# Mutations in a minibinder against a C_GCAxxG_C_C family redox protein

The target is a C_GCAxxG_C_C family redox protein from Bacillota.

Target sequence: MENTTRAEQAVEYKRKCNCAQAVLLAFAPELGKSKEELMAVSSGFGSGMGGMEGTCGAFCGAVMALGMLNKSDKPSKMIAKDMMQEFKEMSGATICGDLKGIKTGKMLCSCDDCVRHGVEVLEKRLAEL

Starting binder sequence: GLSEFEKRAARGMVEEFVTFIRLALEHVRRERPSAEQQKALLELALVEAEEYAETLALFDLALAEEVKRRFEAFRREMERLIREREREEGQ

Here is the predicted structure of the unmutated complex.
Amino acid sequence: MENTTRAEQAVEYKRKCNCAQAVLLAFAPELGKSKEELMAVSSGFGSGMGGMEGTCGAFCGAVMALGMLNKSDKPSKMIAKDMMQEFKEMSGATICGDLKGIKTGKMLCSCDDCVRHGVEVLEKRLAEL
Amino acid sequence: GLSEFEKRAARGMVEEFVTFIRLALEHVRRERPSAEQQKALLELALVEAEEYAETLALFDLALAEEVKRRFEAFRREMERLIREREREEGQ
């Protein structure tokens, strides 16, 4: 109720699905797609694409939403590049395993915070378009 | 009951945790970090196991218990590796 930001909505979704699904679902009202479709397309991005060697799923979810929401003439990949740089500054890394601290024992960014950051970097860019 | 997507998400949470501890062990065996670094990793894994198990218990107690069982096996192996590393460091 009172934690009604899109970032916090995504964190609540994260309780029932992976990070990519959570971020994408938080943008569902704007996307005009069914929950089932959004869940399916994002399903393979959790846990750094299953092996924690891939890009954070929360960030991937934000990029998927960007692709569907970008009505500007700027290519989505260029916007995503800027988003990734900002996400890295906020979260400390981009790779799932690095964020979770597999090698160091020191977590750089919790999954909940990564979800918040993914939503926030996308919202910032959408506001600037 | 849980929807089909919710069942997949719950199993996915178990797989996320299992992947984390498997990769942690692979890293420790391959790179042989200090005993202190290994202890930090074990502590992080404990916190993660507790969070995953608590969340899963809301949906499926058997999956929460699986996370606990997988963590206990991981803990035993990590403690063995830590003791070996401590002996090496004391030489």
């Amino acid at each position: 109720m009172e934690n009604t930001t899109r970032a916090e909505q995504a964190v609540e979704y994260k309780r029932k699905c992976n990070c990519a699904q959570a971020v994408l679902l938080a943008f569902a009202p704007e996307l005009g797609k069914s929950k089932e479709e959004l869940m399916a397309v994002s399903s393979g991005f959790g846990s750094g694409m299953g092996g924690m060697e891939g890009t954070c799923g929360a960030f991937c979810g934000a990029v998927m939403a960007l692709g569907m929401l970008n009505k500007s003439d700027k290519p989505s990949k260029m916007i995503a590049k800027d988003m990734m740089q900002e996400f890295k500054e906020m979260s400390g890394a981009t790779i799932c395993g690095d964020l979770k601290g597999i090698k160091t024992g020191k977590m750089l960014c919790s999954c909940d915070d990564c979800v918040r950051h993914g939503v926030e970097v996308l919202e910032k860019r959408l506001a600037e378009l | 009951g849980l929807s089909e997507f919710e069942k997949r998400a719950a199993r996915g949470m178990v797989e996320e945790f299992v992947t984390f501890i498997r990769l942690a062990l692979e890293h420790v065996r391959r790179e042989r970090p200090s005993a202190e670094q290994q202890k930090a990793l074990l502590e992080l894994a404990l916190v993660e196991a507790e969070e995953y198990a608590e969340t899963l218990a809301l949906f499926d107690l058997a999956l929460a218990e699986e996370v606990k069982r997988r963590f206990e096996a991981f803990r035993r192996e990590m403690e063995r590796l830590i003791r070996e590393r401590e002996r090496e460091e004391g030489q």

All structures and outcomes here come from computation, and none has been confirmed by experiment.

1. The first variant, F20->E/A40->S, is predicted to diminish binding sharply relative to the starting design. On the binder's first helix, F20 lies against target M52 and I102, while A40 on the second only grazes target T104 and G105. The variant cannot be placed reliably on the target. A charge between two nonpolar side chains is a likely cause, though the mutations are not tested separately.

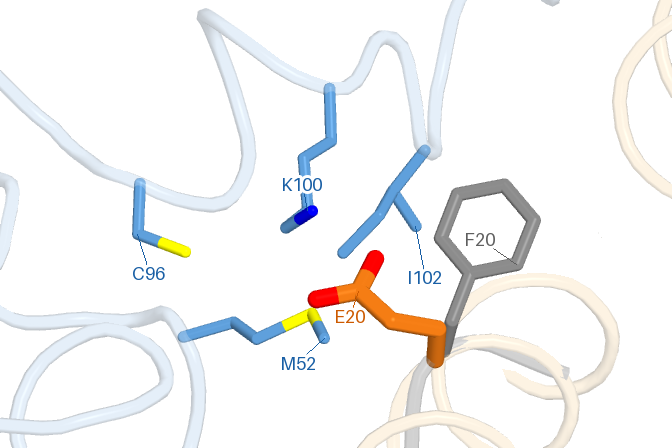
F20->E overlaid on the earlier pose near target M52, K100 and I102, with the old side chain gray, the new one orange and target residues blue. In every panel, a dashed line is a polar contact in that particular model; the text counts only contacts that most of the models share.

2. With L23->F/A24->D, the design is expected to be a much weaker binder. Both positions are on the first helix, where L23 rests on target M52 and I102, and A24 just reaches I102. The new contacts are uncertain. The ring may be too bulky, or the aspartate poorly suited to a nonpolar neighbor.

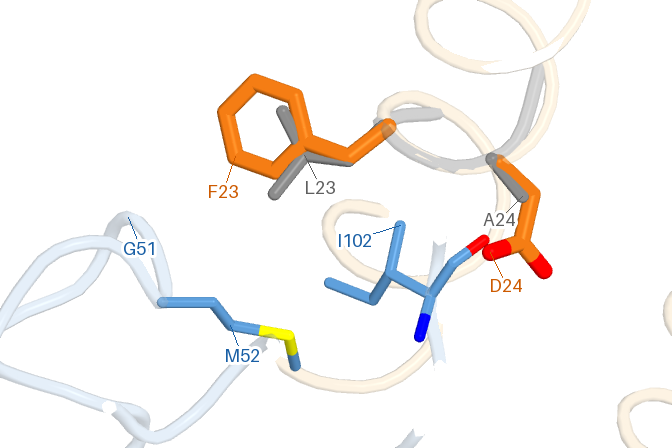
L23->F/A24->D overlaid on the earlier pose, beside target G51, M52 and I102.

3. M13->Q/L23->W is predicted to be strongly deleterious. Binder M13, on the first helix, only brushes target R15, whereas L23 sits against target M52 and I102. No dependable arrangement of the complex emerges. Crowding by tryptophan is plausible, but the glutamine may also contribute.

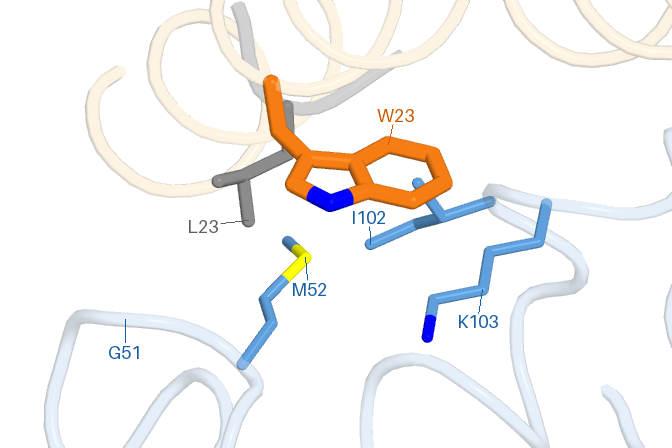
L23->W superimposed on the earlier pose, with target G51, M52, I102 and K103.

4. A10->L is predicted to boost binding greatly, and this variant replaces the starting design as the running best. The first-helix alanine has no consistent target contact, while leucine reaches target K16, probably covering the nonpolar stretch of the lysine side chain. Nearby, binder E6 gains packing and a salt bridge with that same K16, and binder F5 now meets target A40. The larger side chain seems to help seat this end of the helix.

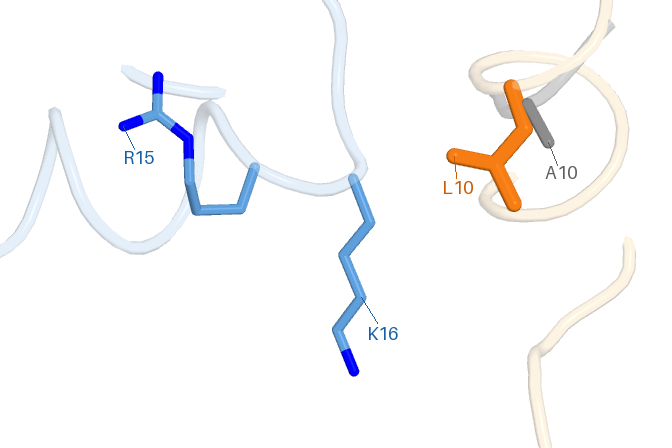
A10->L beside target R15 and K16.

5. At the same position, L10->D is predicted to diminish binding. Aspartate loses the contact with target K16, and binder E6 loses its salt bridges to target K16 and K35. New contacts elsewhere, including a salt bridge from binder E16 to target K14, do not make up the difference. Although a lysine might seem to invite an acid, position 10 appears better served by nonpolar reach, and L10 stays.

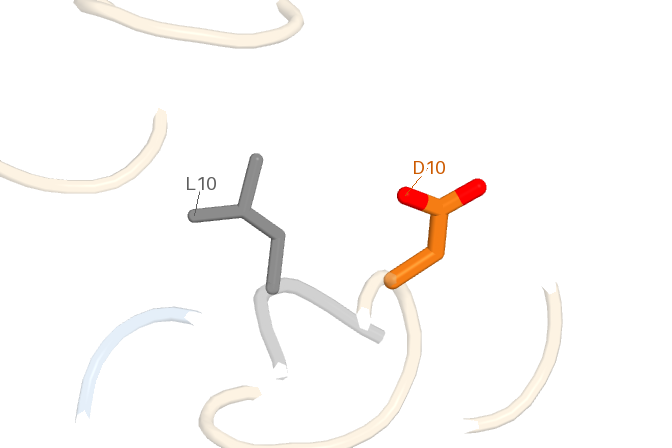
L10->D, with the earlier binder superimposed on the new pose.

6. The variant L23->F/L44->F is expected to be a far weaker binder than the running best. Binder L23 contacts target M52 and I102, and L44, on the second helix, fits against target loop residues G101, G105 and M107. With both rings present, the placement is unreliable. Glycines allow a close approach to the backbone, so there may be little spare room, but either mutation could be responsible.

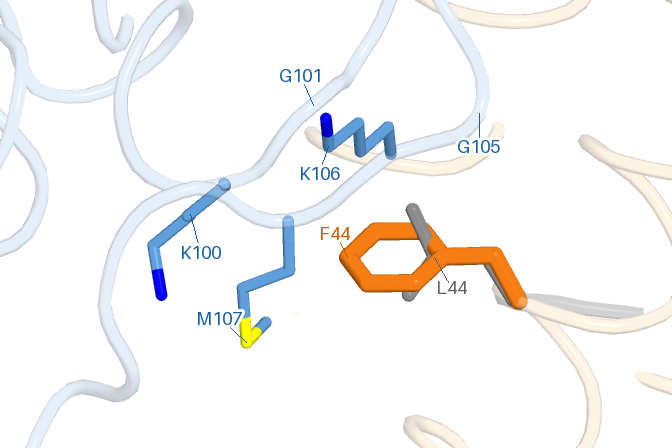
L44->F overlaid on the earlier pose, near target G101, G105 and M107.

7. F5->Q/E16->Y is predicted to be highly deleterious. On the first helix, F5 covers target E36, M39 and A40, while E16 hydrogen-bonds to target S47, touches M52 and forms a salt bridge with K100. The variant's own contacts cannot be read with confidence. It gives up both a nonpolar ring at position 5 and a negative charge at 16, and either loss could matter.

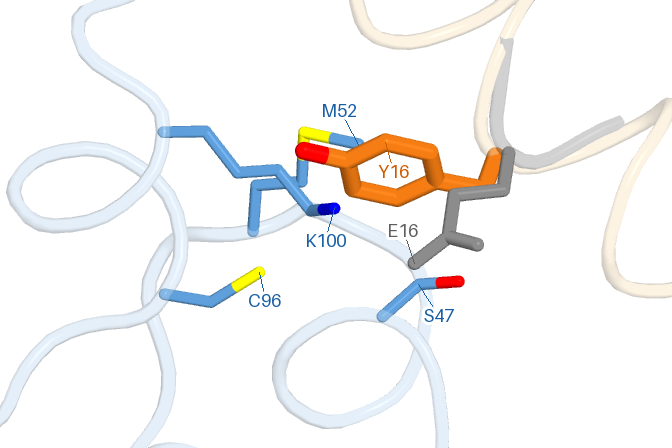
E16->Y laid over the earlier pose, with target S47, M52 and K100.

8. Together, E16->R/H27->Y are predicted to diminish binding severely. Binder H27, late in the first helix, leans on target K103 and hydrogen-bonds to its backbone, a bond that tyrosine may not reproduce. Arginine would bring a positive charge to where binder E16 pairs with target K100. Without a trustworthy pose, both explanations remain conjecture.

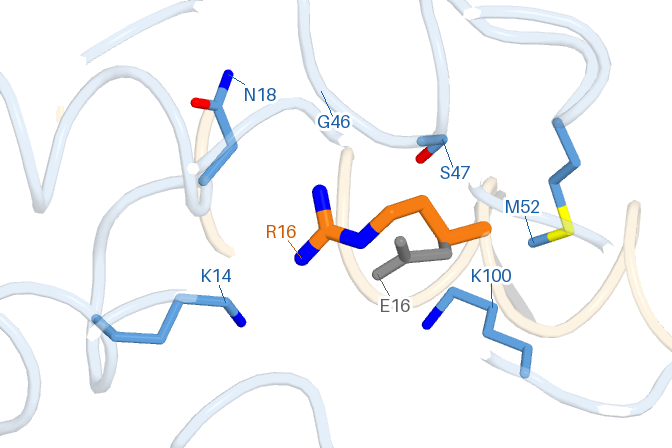
E16->R overlaid on the earlier pose, among target K14, S47, M52 and K100.

9. L23->K is expected to give a weaker binder. The lysine keeps contact with target I102, trades M52 for G51 and forms a salt bridge with target E53. Meanwhile, target K100 switches its salt bridge from binder E16 to binder E48. The new charge pairs apparently do not repay the loss of leucine's nonpolar fit.

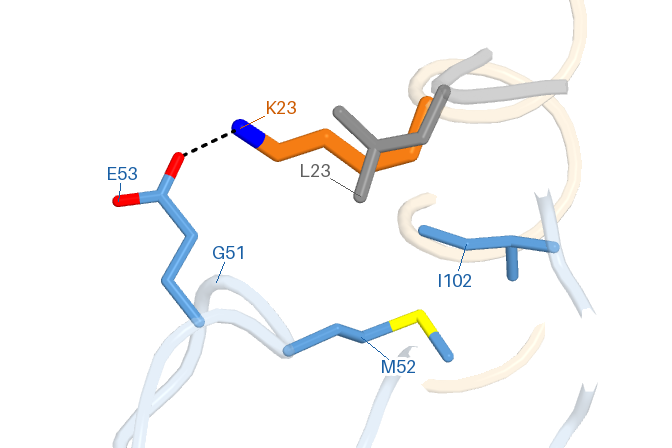
L23->K with target G51, M52, E53 and I102.

10. E16->D is predicted to be roughly neutral, and the running best keeps E16. The shorter acid retains its hydrogen bond and packing with target S47, but no longer reaches target M52 or K100. This suggests that the K100 salt bridge is dispensable when an acid still engages S47.

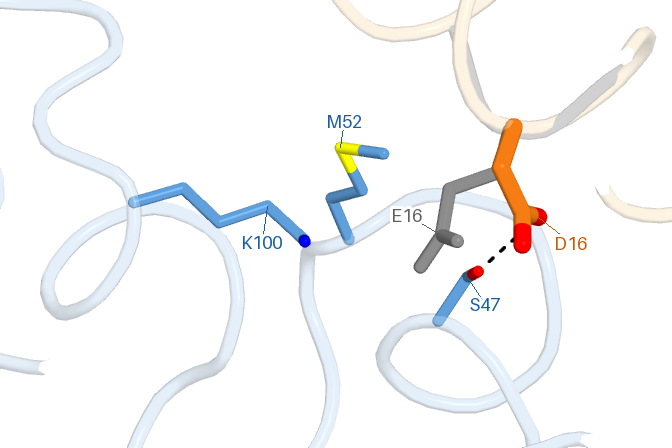
E16->D beside target S47, M52 and K100.

11. For E6->Q/A40->L, the predicted effect is strongly deleterious. Binder E6, early in the first helix, forms salt bridges with target K16 and K35, which neutral glutamine cannot make. Binder A40 only skims target G105, and leucine might crowd that loop. The modelled complex is too uncertain to distinguish these possibilities.

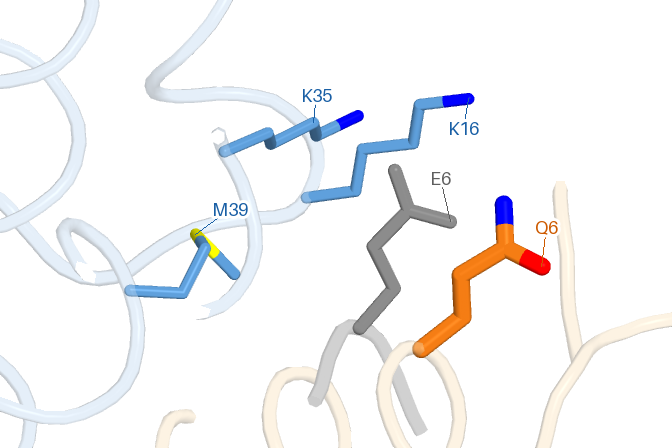
E6->Q superimposed on the earlier pose, near target K16, K35 and M39.

12. On its own, E16->K is predicted to diminish binding drastically. Glutamate engages target S47, M52 and K100, whereas the lysine variant has no well-defined placement. Since aspartate is tolerated without the salt bridge, losing that pair is unlikely to be the whole explanation. Repulsion from target K100 or disruption of the S47 hydrogen bond could account for it.

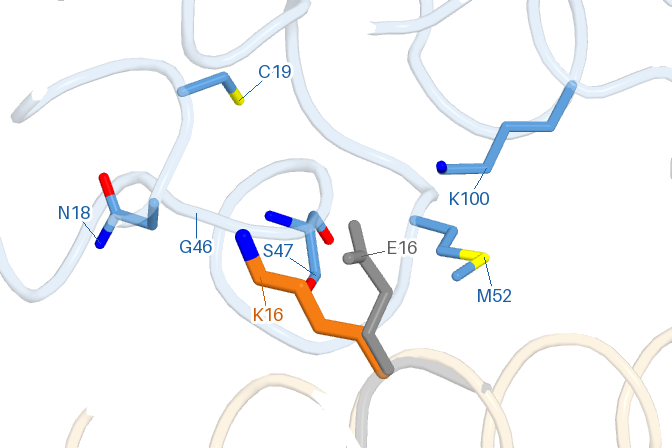
E16->K laid over the earlier pose, with target N18, S47, M52 and K100.

13. The variant F5->L/L44->V is expected to be a weaker binder. Binder L5 still touches target E36 and M39 but misses A40, and V44 keeps target G105 while losing G101 and M107. The contact between binder L10 and target K16 also disappears, among other shifts. Both replacements are nonpolar but smaller, so reduced coverage at one or both sites is a reasonable explanation.

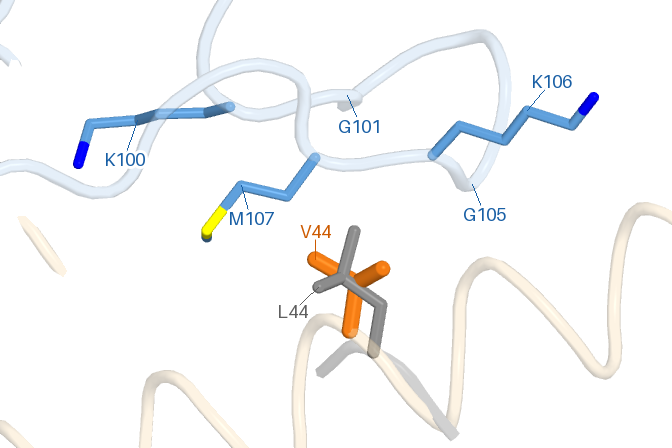
L44->V near target G101, G105 and M107.

14. M13->I/E48->W is predicted to be deleterious. Binder position 13 keeps its contact with target K16 and adds C17, while position 48, on the second helix, keeps target M107 and adds K100. Those local gains do not explain the result. The cost may lie elsewhere: binder E6 and E16 lose packing against target K16 and S47, respectively, and the E16 salt bridge moves from target K100 to K14.

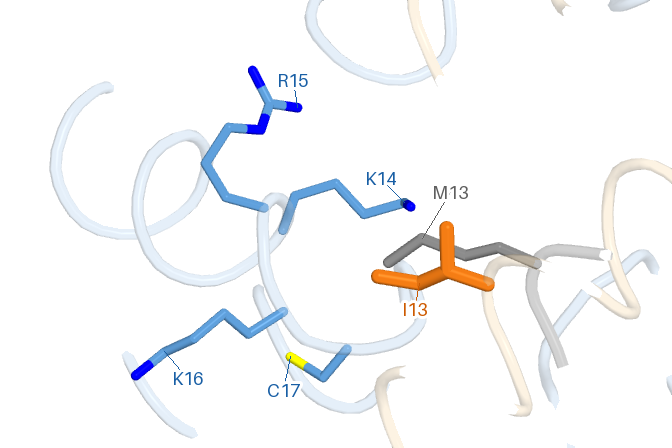
M13->I beside target K14, R15, K16 and C17.

15. With E16->N/T55->W, binding is predicted to diminish steeply. Asparagine resembles the tolerated aspartate in size but offers no negative charge near target S47 and K100. On the second helix, tryptophan replaces a small threonine that lies against target R15. No reliable pose is obtained, so the lost charge, the added bulk or both could be at fault.

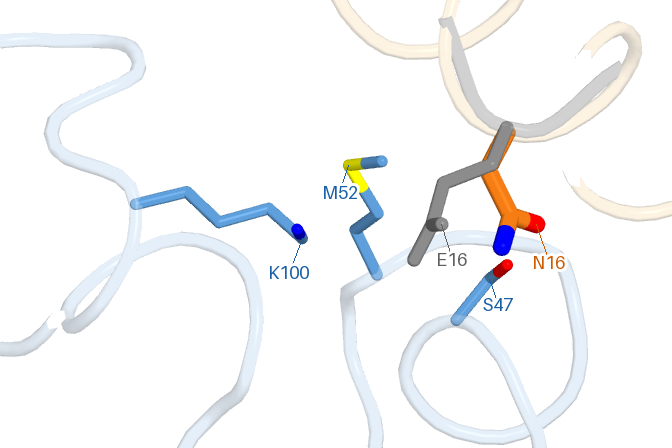
E16->N overlaid on the earlier pose, with target S47, M52 and K100.

16. A24->I/L41->Q is predicted to be beneficial, and both mutations join the running best. Binder I24 packs against target I102, which alanine scarcely reaches. On the second helix, Q41 keeps leucine's contact with target G105 and exchanges packing against I102 for a hydrogen bond to its backbone. Binder Q37 also takes over from H27 in bonding to the backbone of target K103. The pair may be complementary, one covering the I102 side chain and the other holding its backbone, but neither can be credited alone.

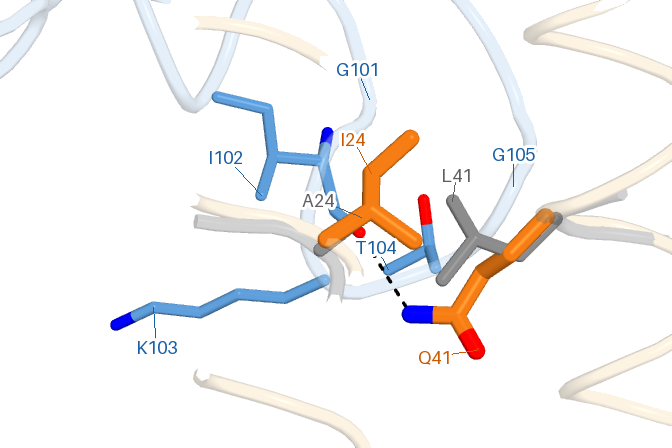
A24->I/L41->Q along target residues G101 to G105.

The best design overall carries A10->L/A24->I/L41->Q. It has a confidently modelled interface and is expected to be a much stronger binder than the starting design.

Final binder sequence: GLSEFEKRALRGMVEEFVTFIRLILEHVRRERPSAEQQKAQLELALVEAEEYAETLALFDLALAEEVKRRFEAFRREMERLIREREREEGQ

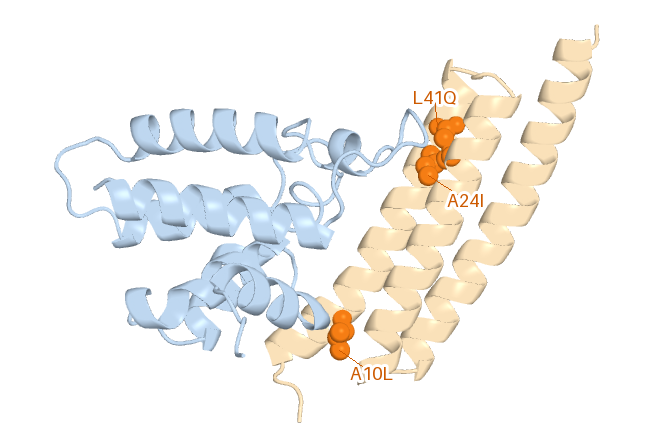
The whole final complex, with the target pale blue, the binder pale orange and the side chains from A10->L/A24->I/L41->Q as orange spheres.

The predictions favor a nonpolar surface over target M52 and I102, supplied by binder F20 and L23, with I24 adding to the cover of I102. Along the target loop from G101 to M107, they favor leucine at binder position 44 and polar side chains that can bond to the backbone, such as Q37 and Q41. At the other end of the interface, the clearest preference is for leucine at binder position 10, against target K16. The favored designs also keep the aromatic F5 over target M39 and A40 and the acidic E6 between target K16 and K35. Binder position 16 is best served by an acid, glutamate or aspartate, that hydrogen-bonds to target S47.

Single mutations argue against aspartate at binder position 10 and lysine at 16 or 23. Less directly, paired mutations suggest avoiding a charge at 20 or 24, aromatic bulk at 23 or 44, smaller side chains at 5 or 44, and loss of the acid at 6 or 16.